# Side-chain substitutions in a nanobody against a putative restriction endonuclease domain

## The starting interface

The starting design was a 118-residue nanobody directed at a bacterial putative restriction endonuclease domain-containing protein.

Target sequence: MGERAIVSAQDPIRLGPHSEPQPDVALLRPRPDFYASAHPGPEDVLLIVEVAETSADYDRTVKIPLYARHGIPEAWLVDLAEERVEIYRQPGPEGYREIHIARRGDMVSPALVPGLAVAIEEILG

Starting nanobody: QVQLQESGGGLVQAGGSLRLSCAASAADFRLYAMGWYRQAPGKERAAAAAAYADGVTVAADSVKGRFTISRDNAKNTVYLQMNSLKPEDTAVYYCAAAKLFTSTGPYWGQGTQVTVSS

Folding the sequences together gives this model.
Amino acid sequence: MGERAIVSAQDPIRLGPHSEPQPDVALLRPRPDFYASAHPGPEDVLLIVEVAETSADYDRTVKIPLYARHGIPEAWLVDLAEERVEIYRQPGPEGYREIHIARRGDMVSPALVPGLAVAIEEILG
Amino acid sequence: QVQLQESGGGLVQAGGSLRLSCAASAADFRLYAMGWYRQAPGKERAAAAAAYADGVTVAADSVKGRFTISRDNAKNTVYLQMNSLKPEDTAVYYCAAAKLFTSTGPYWGQGTQVTVSS
């Protein structure tokens, strides 16, 4: 039962005909077609990570709700200025229904990739 | 520009095995995702297996456990080991390469015929 994930860095994800954001990091399902014919869609995404130094308010008010409306199962906003990671889960049309804050000293796993344990200290640097 | 050349196809009895090879002409081969697609008569081309640049491999459910993909970056070659072949595996098998999430590719080989007789 090894859930393996493909890492995508700053590559497009097709959310709809008019929306193809390029998140800083995405974890994707491995597919036997290796995405040769089309960009990943929401059904392919396990996690999106956005890293913000000065853009956290924009990410929080624009990008995170966008991901929720398109059913992205989990998003992390890495707020470097506030030294924290905001973890968003359970997407819906009005946003994510679960929001958790993680800080240095915490270990977090994406809900769909539980074998991947990430030390928040390593993300924040 | 990447050129791909498949080999190893042929006629085989049901239950038998074949190993397909695909030689790639790419200086940056290790950056490509590589895979095999197949097209049976009257059907659309379908993915069979992929070997990602980072070493992750995956096979389609229809061939899982029977087909194994591998790659040798030193030889710029990807392989498909096909075991326990069935008549429904009869198809033209195409090697494919792409750099993920870019407009680079996909590149396709010419295809090699695999025919499995009962």
């Amino acid at each position: 039962m090894g859930e393996r994930a493909i890492v995508s860095a700053q590559d497009p994800i097709r959310l709809g005909p008019h929306s193809e954001p390029q998140p800083d990091v995405a974890l994707l399902r491995p597919r036997p077609d290796f995405y040769a014919s089309a960009h990943p869609g929401p059904e392919d995404v396990l996690l999106i990570v956005e890293v913000a130094e000065t853009s956290a308010d924009y990410d929080r008010t624009v990008k995170i709700p966008l991901y929720a409306r398109h059913g992205i199962p989990e998003a992390w906003l890495v707020d470097l200025a506030e030294e924290r990671v905001e973890i968003y889960r359970q997407p819906g049309p009005e946003g994510y229904r679960e929001i958790h804050i993680a800080r240095r000293g915490d270990m977090v796993s994406p809900a769909l990739v539980p074998g991947l344990a990430v030390a928040i200290e390593e993300i924040l640097g | 520009q990447v050129q791909l050349q498949e080999s190893g196809g042929g006629l085989v009895q049901a239950g038998g095995s074949l190993r397909l090879s695909c030689a790639a002409s790419a200086a940056d081969f290790r950056l490509y995702a590589m895979g095999w697609y197949r097209q049976a008569p009257g059907k659309e081309r379908a993915a069979a297996a992929a070997a990602y640049a980072d070493g992750v491999t995956v096979a389609a459910d229809s061939v899982k456990g029977r087909f194994t993909i591998s790659r040798d970056n030193a030889k710029n070659t990807v392989y498909l080991q096909m075991n326990s072949l069935k008549p429904e595996d009869t198809a033209v098998y195409y090697c494919a390469a792409a750099k993920l999430f870019t407009s680079t590719g996909p590149y396709w080989g010419q295809g090699t015929q695999v025919t499995v007789s009962s």

Numbering runs sequentially along each chain rather than following an antibody scheme. All structures and outcomes are computational predictions, untested by experiment.

The nanobody cradled the target loop spanning P30 to A36. Binder A33, Y37, A50, Y52, A96, A98 and L100 surrounded target F34, while Y37 and Y52 hydrogen-bonded to the backbone of target D33 and R31, respectively. In CDR3, binder F101 lay against target S8, D11, L28, Y35 and P40. Each step modified the best design so far, called the template, and was compared with it. Substitutions always refer to the binder.

## The loops around target F34

In step 1, G35W with P106W likely made the binder much looser. Binder G35 (CDR1) had grazed target F34 and P106 (CDR3) had rested on target A36, but the variant could not be placed reliably. Two tryptophans may have been too bulky, and neither was kept.

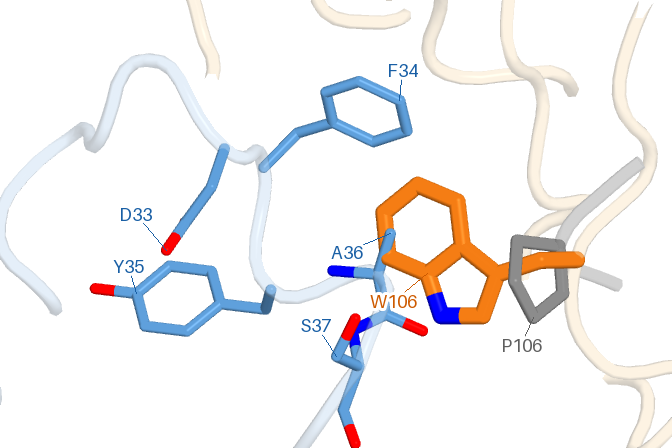
P106W overlaid on the earlier pose near target F34, Y35 and A36, with the old side chain gray, the new one orange and target residues blue. Dashes in these pictures mark polar contacts in a single prediction; the text goes by what most predictions agree on, which may be fewer bonds.

Step 2 combined Y52G and G55K in CDR2 with F101H, and predicted affinity fell sharply. No dependable pose emerged, and the template stood. Glycine removed the ring covering target I6, P30 and F34, lysine brought positive charge near target R4, and histidine shrank a CDR3 contact. Any could have contributed.

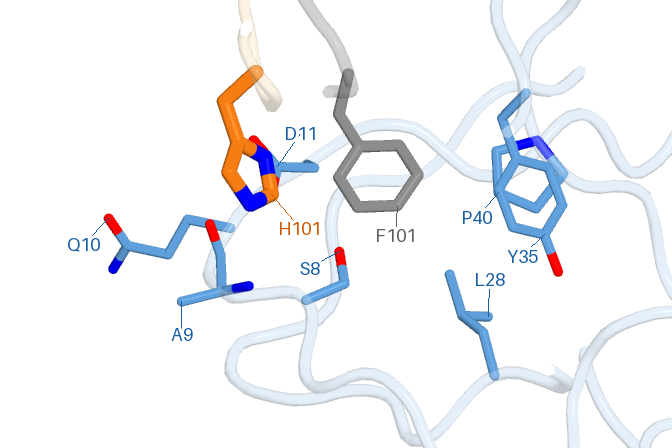
F101H overlaid on the earlier pose near target S8, D11, L28 and Y35.

With M34L (CDR1) and F101Y in step 3, affinity was expected to stay put. Binder residue 34 remained marginal to the interface. The tyrosine still met target S8 and D11 but not L28, Y35 or P40, suggesting that those contacts were dispensable. The pair was not adopted.

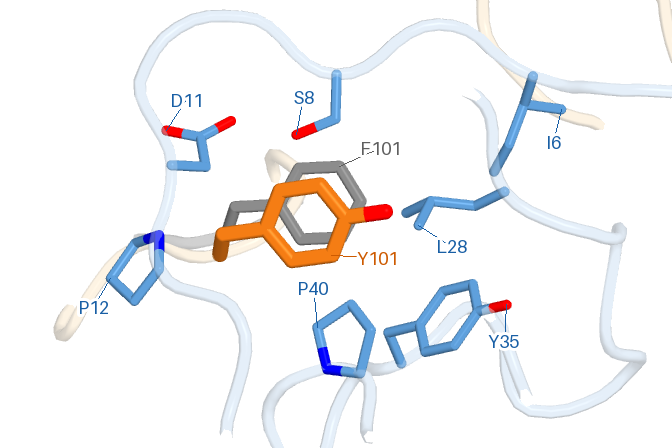
F101Y with target S8, D11, L28, Y35 and P40.

In step 4, V56T, A98K and T102S likely made the binder tighter, giving a new template. In CDR2, threonine preserved valine's contacts with target R4, I6 and P30 and added a hydrogen bond to R4. In CDR3, K98 lay against target F34 as alanine had, and residue 102 still made no lasting contact. The hydrogen bond plausibly helped, but no substitution was tested alone.

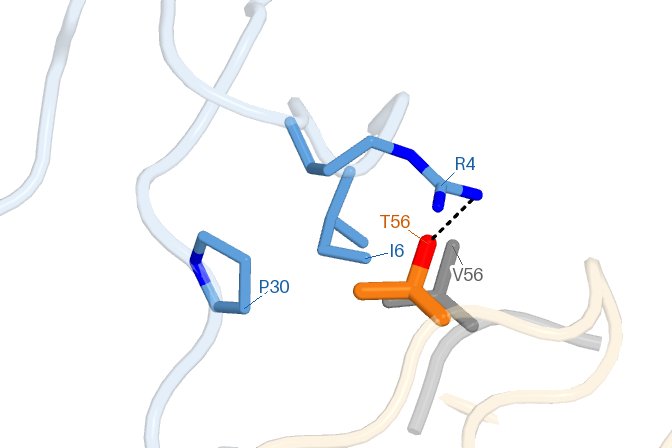
V56T with target R4, I6 and P30.

## CDR2 and the pocket lining

Step 5 introduced Y52L, which lowered predicted affinity and was discarded. Tyrosine had contacted target I6, P30 and F34 and hydrogen-bonded to the R31 backbone. Leucine met target A5 instead, in a different pose, suggesting that the ring and hydroxyl helped orient the binder.

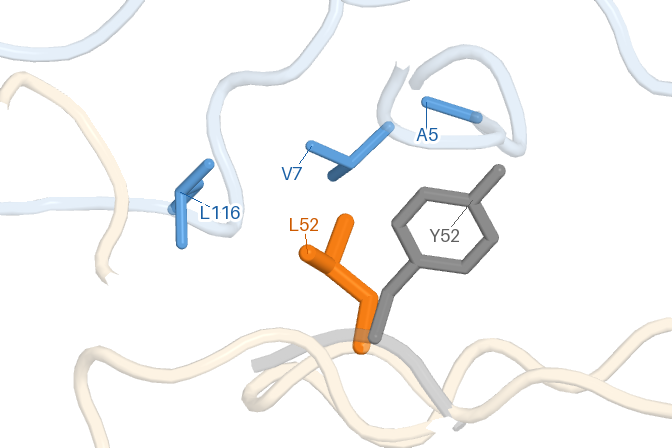
Y52L near target A5, V7 and L116, with the old binder overlaid on the new pose.

With A33G (CDR1), D54G (CDR2) and L100I in step 6, affinity was expected to decrease. Binder A33 and L100 had flanked target F34, and D54 had skimmed target R4, A5 and I6. The pose changed, leaving both glycines without stable contacts and I100 against target L27 and L116. A thinner pocket lining may have been responsible, and the set was dropped.

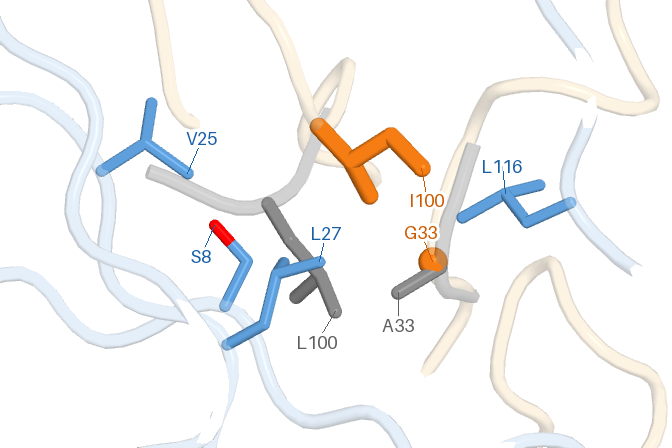
L100I and A33G near target S8, L27 and L116, with the old binder overlaid on the new pose.

In step 7, A96V at the base of CDR3 likely made the binder looser and was not kept. Both side chains touched target F34, so the contacts did not explain the loss, although valine may have crowded the ring.

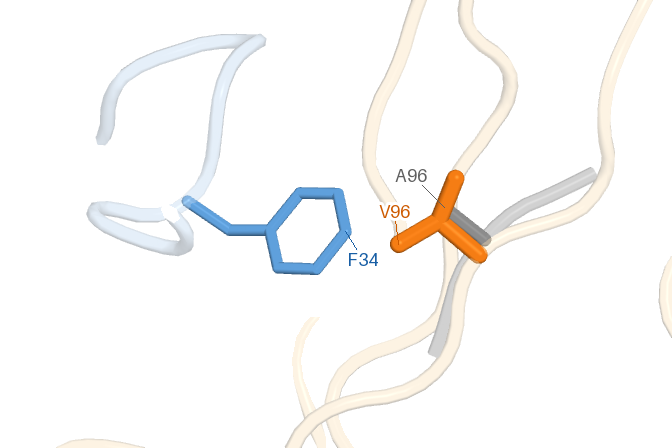
A96V with target F34.

Step 8 paired G35Y with A97N (CDR3), and predicted affinity dropped steeply. Both original residues had only brushed target F34, yet the variant had no reliable placement and was set aside. The larger side chains may have disrupted the pocket.

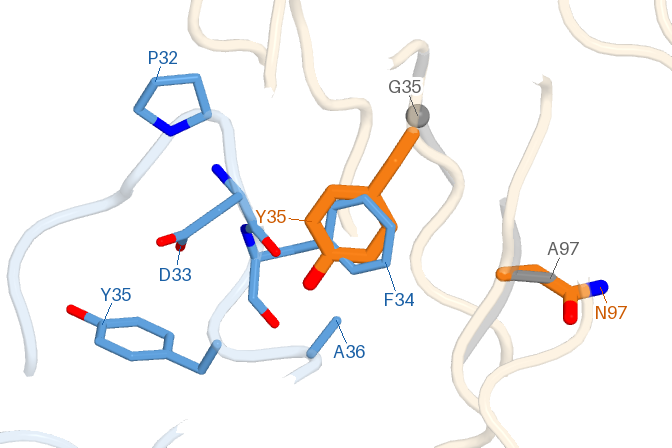
G35Y and A97N overlaid on the earlier pose near target D33, F34 and Y35.

With G35E and K98R in step 9, affinity was expected to decrease, so the template stayed. The pose shifted and both residues left target F34 for V7, which R98 contacted and E35 only grazed. A carboxylate may have suited the nonpolar pocket poorly, though arginine's part was not isolated.

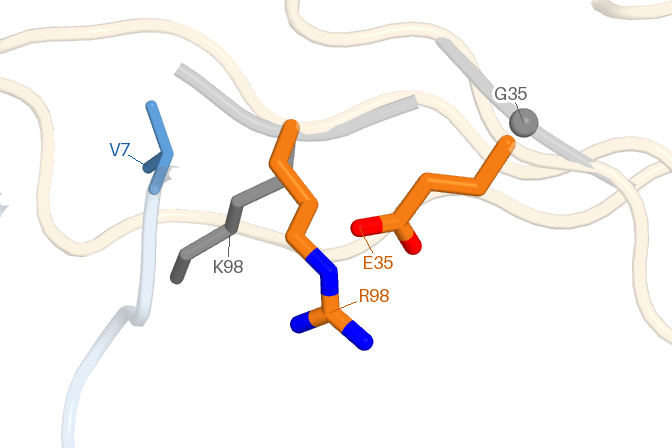
K98R and G35E near target V7, with the old binder overlaid on the new pose.

## CDR3 and the neighboring surface

In step 10, F101S with S103G likely made the binder tighter, and both were carried forward. Residue 101 gave up its broad aromatic contact and merely skimmed target V7 and A9, while G103 came near target A9, Q10 and D11. Binder L100 left target F34, but framework Y37 gained contact with target A36 and hydrogen bonds to S37. A slimmer, more flexible CDR3 may have let the binder settle more closely.

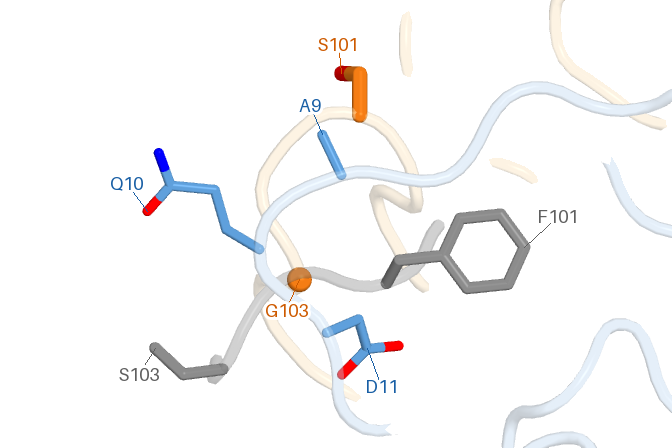
F101S and S103G near target A9, Q10 and D11, with the old binder overlaid on the new pose.

Step 11 brought Y52S and A97Y, which greatly lowered predicted affinity and were rejected. No credible pose was found. Serine probably could not replace the ring spanning target I6, P30 and F34, and tyrosine added bulk where alanine had just reached F34.

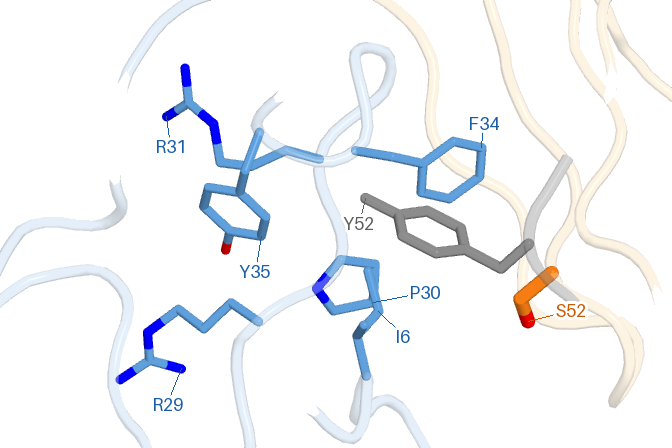
Y52S with target I6, P30, R31 and F34.

With G35S and A50S (CDR2) in step 12, affinity was expected to fall markedly. Binder A50 had rested against target P32 and F34, with G35 at the edge of F34, and the variant lacked a well-defined pose. Even small hydroxyl groups may have been costly to bury here. Neither was retained.

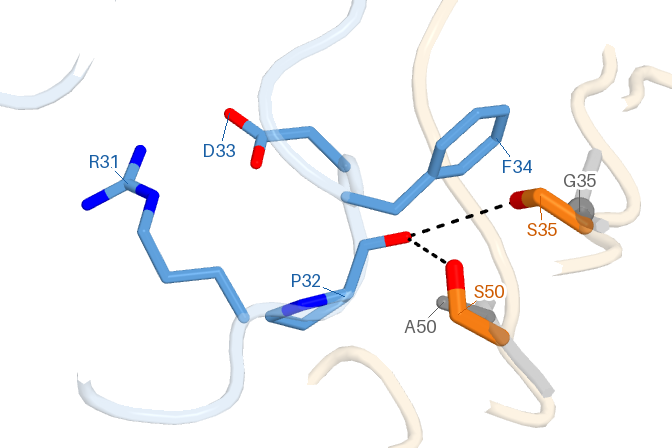
A50S and G35S with target P32, D33 and F34.

In step 13, L100P likely made the binder looser and was dropped. Leucine had by then lain against target Y35 and shared a backbone hydrogen bond with target A9. Proline preserved that bond but not the Y35 contact. Binder Y37 and K98 also lost hydrogen bonds to the backbone of target S37 and Y35, suggesting that leucine supported its neighbors.

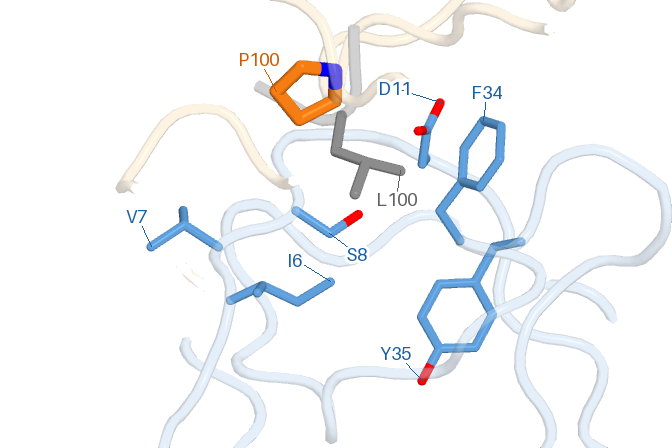
L100P with target S8, D11, F34 and Y35.

Step 14 combined A59G (CDR2), S101K and G103S, leaving predicted affinity about the same and the template unchanged. Residues 59 and 101 stayed peripheral. Binder S103 hydrogen-bonded to target D11 and Q22, and S102 paired with the backbone of target A9 and Q10. Lost hydrogen bonds from binder Y37 and K98 to the target backbone may have offset these gains.

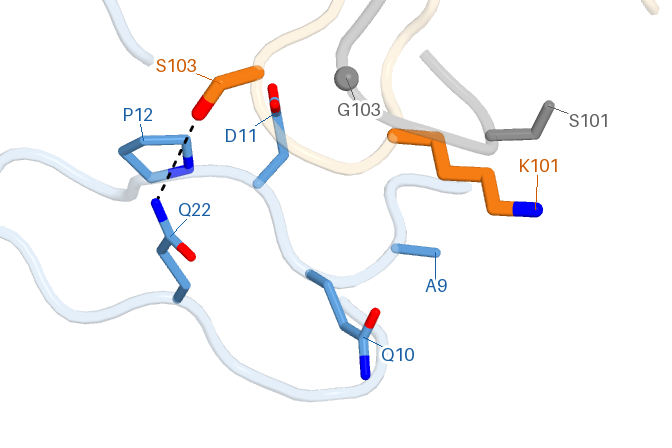
G103S and S101K with target A9, Q10, D11 and Q22.

With L100T in step 15, affinity was expected to decrease, and leucine was retained. Threonine touched target S8 but lost the Y35 contact and A9 backbone bond, and binder K98 lost its hydrogen bond to target Y35. The shorter side chain apparently could not fill leucine's space.

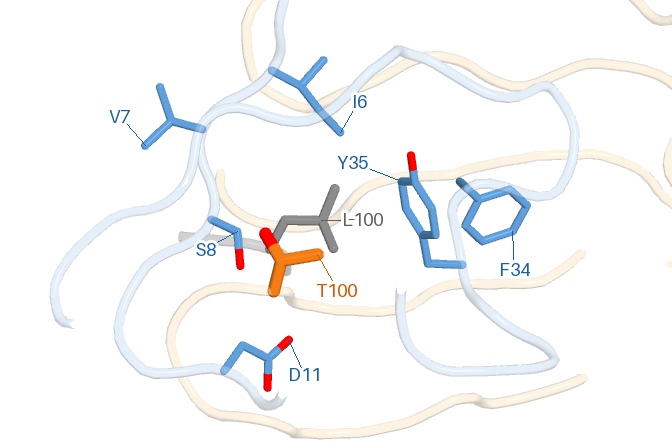
L100T with target S8, F34 and Y35.

In step 16, V58D (CDR2) with S102F likely made the binder far looser, and neither was kept. The variant could not be positioned with confidence. Aspartate put charge where valine had covered target P30, R31 and P32, and phenylalanine added bulk beside target A9 and Q10. Either could have been disruptive.

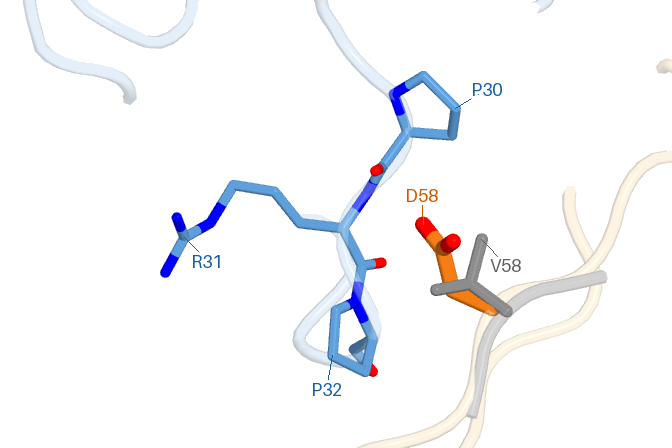
V58D overlaid on the earlier pose near target P30, R31 and P32.

Step 17 introduced S101Q, which raised predicted affinity and entered the template. Glutamine itself only brushed target A9, Q10 and D11. However, binder S102 gained backbone hydrogen bonds with target A9 and Q10, and binder K98 exchanged its bond to target Y35 for contact with A36. The benefit was probably indirect, through the shape of CDR3, although the same S102 bonds had brought no net gain in step 14.

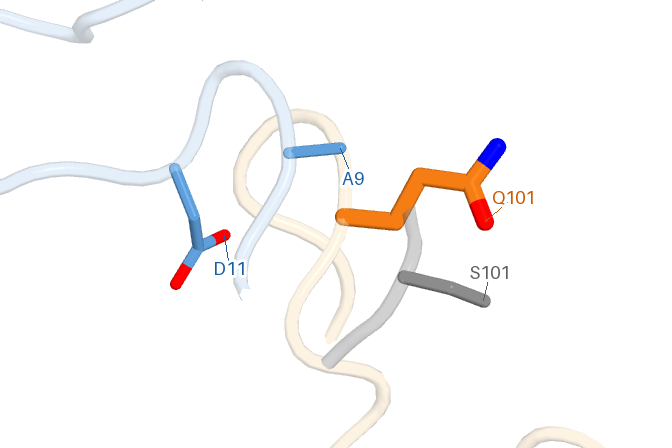
S101Q with target A9 and D11.

With L100V in step 18, affinity was expected to decrease greatly, and the template was kept. Valine met target I6 instead of S8 and Y35, and the backbone bond with target A9 passed to binder Q101. Binder S102 lost its backbone pairing, and K98 lost a salt bridge with target D11. The shorter, β-branched residue seemed to pull CDR3 out of register.

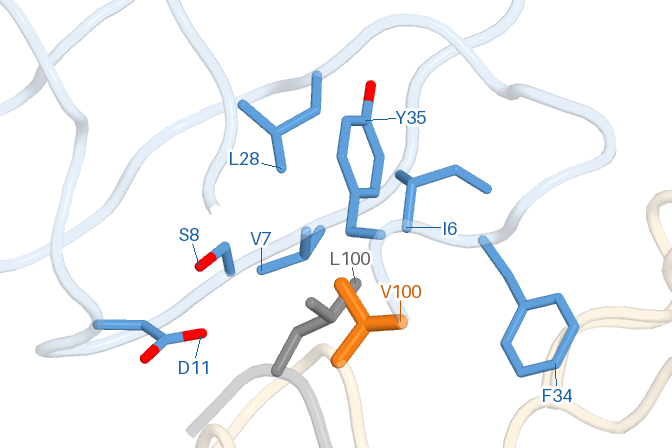
L100V with target I6, S8, D11 and Y35.

## The resulting design

The best design came from step 17 and carried V56T, A98K, F101Q, T102S and S103G. It had a confidently modelled interface and was predicted to bind much more tightly than the starting nanobody.

Final sequence: QVQLQESGGGLVQAGGSLRLSCAASAADFRLYAMGWYRQAPGKERAAAAAAYADGTTVAADSVKGRFTISRDNAKNTVYLQMNSLKPEDTAVYYCAAKKLQSGTGPYWGQGTQVTVSS

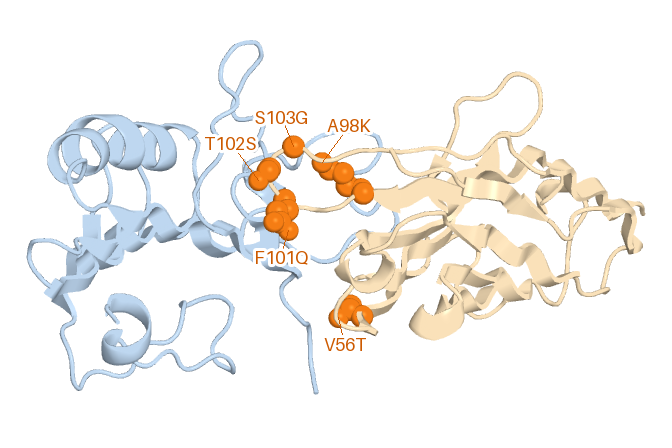
The final complex, with the target pale blue, the binder pale orange and side chains that differ from the start as orange spheres.

## What the target wants from a binder

The predictions favored a pocket for target F34 lined by small binder residues (A33, G35, A50 and A96), with Y37 and Y52 adding aromatic surface and hydrogen bonds to the target loop. In the best model, binder V58 covered target P30 to P32, while D54 formed a salt bridge with target R4 and T56 lay alongside it.

In CDR3, the predictions favored leucine at 100 against target S8 and Y35, and glutamine at 101. These accompanied a salt bridge from binder K98 to target D11 and backbone hydrogen bonds from binder L100, S102 and G103 to target A9 through D11.

Substitutions to avoid were those replacing binder Y52 or L100, or enlarging A96. Added bulk or polarity at binder positions 35, 50 and 97, and negative charge at 58, also appeared only in designs predicted to bind more weakly, though always alongside other substitutions.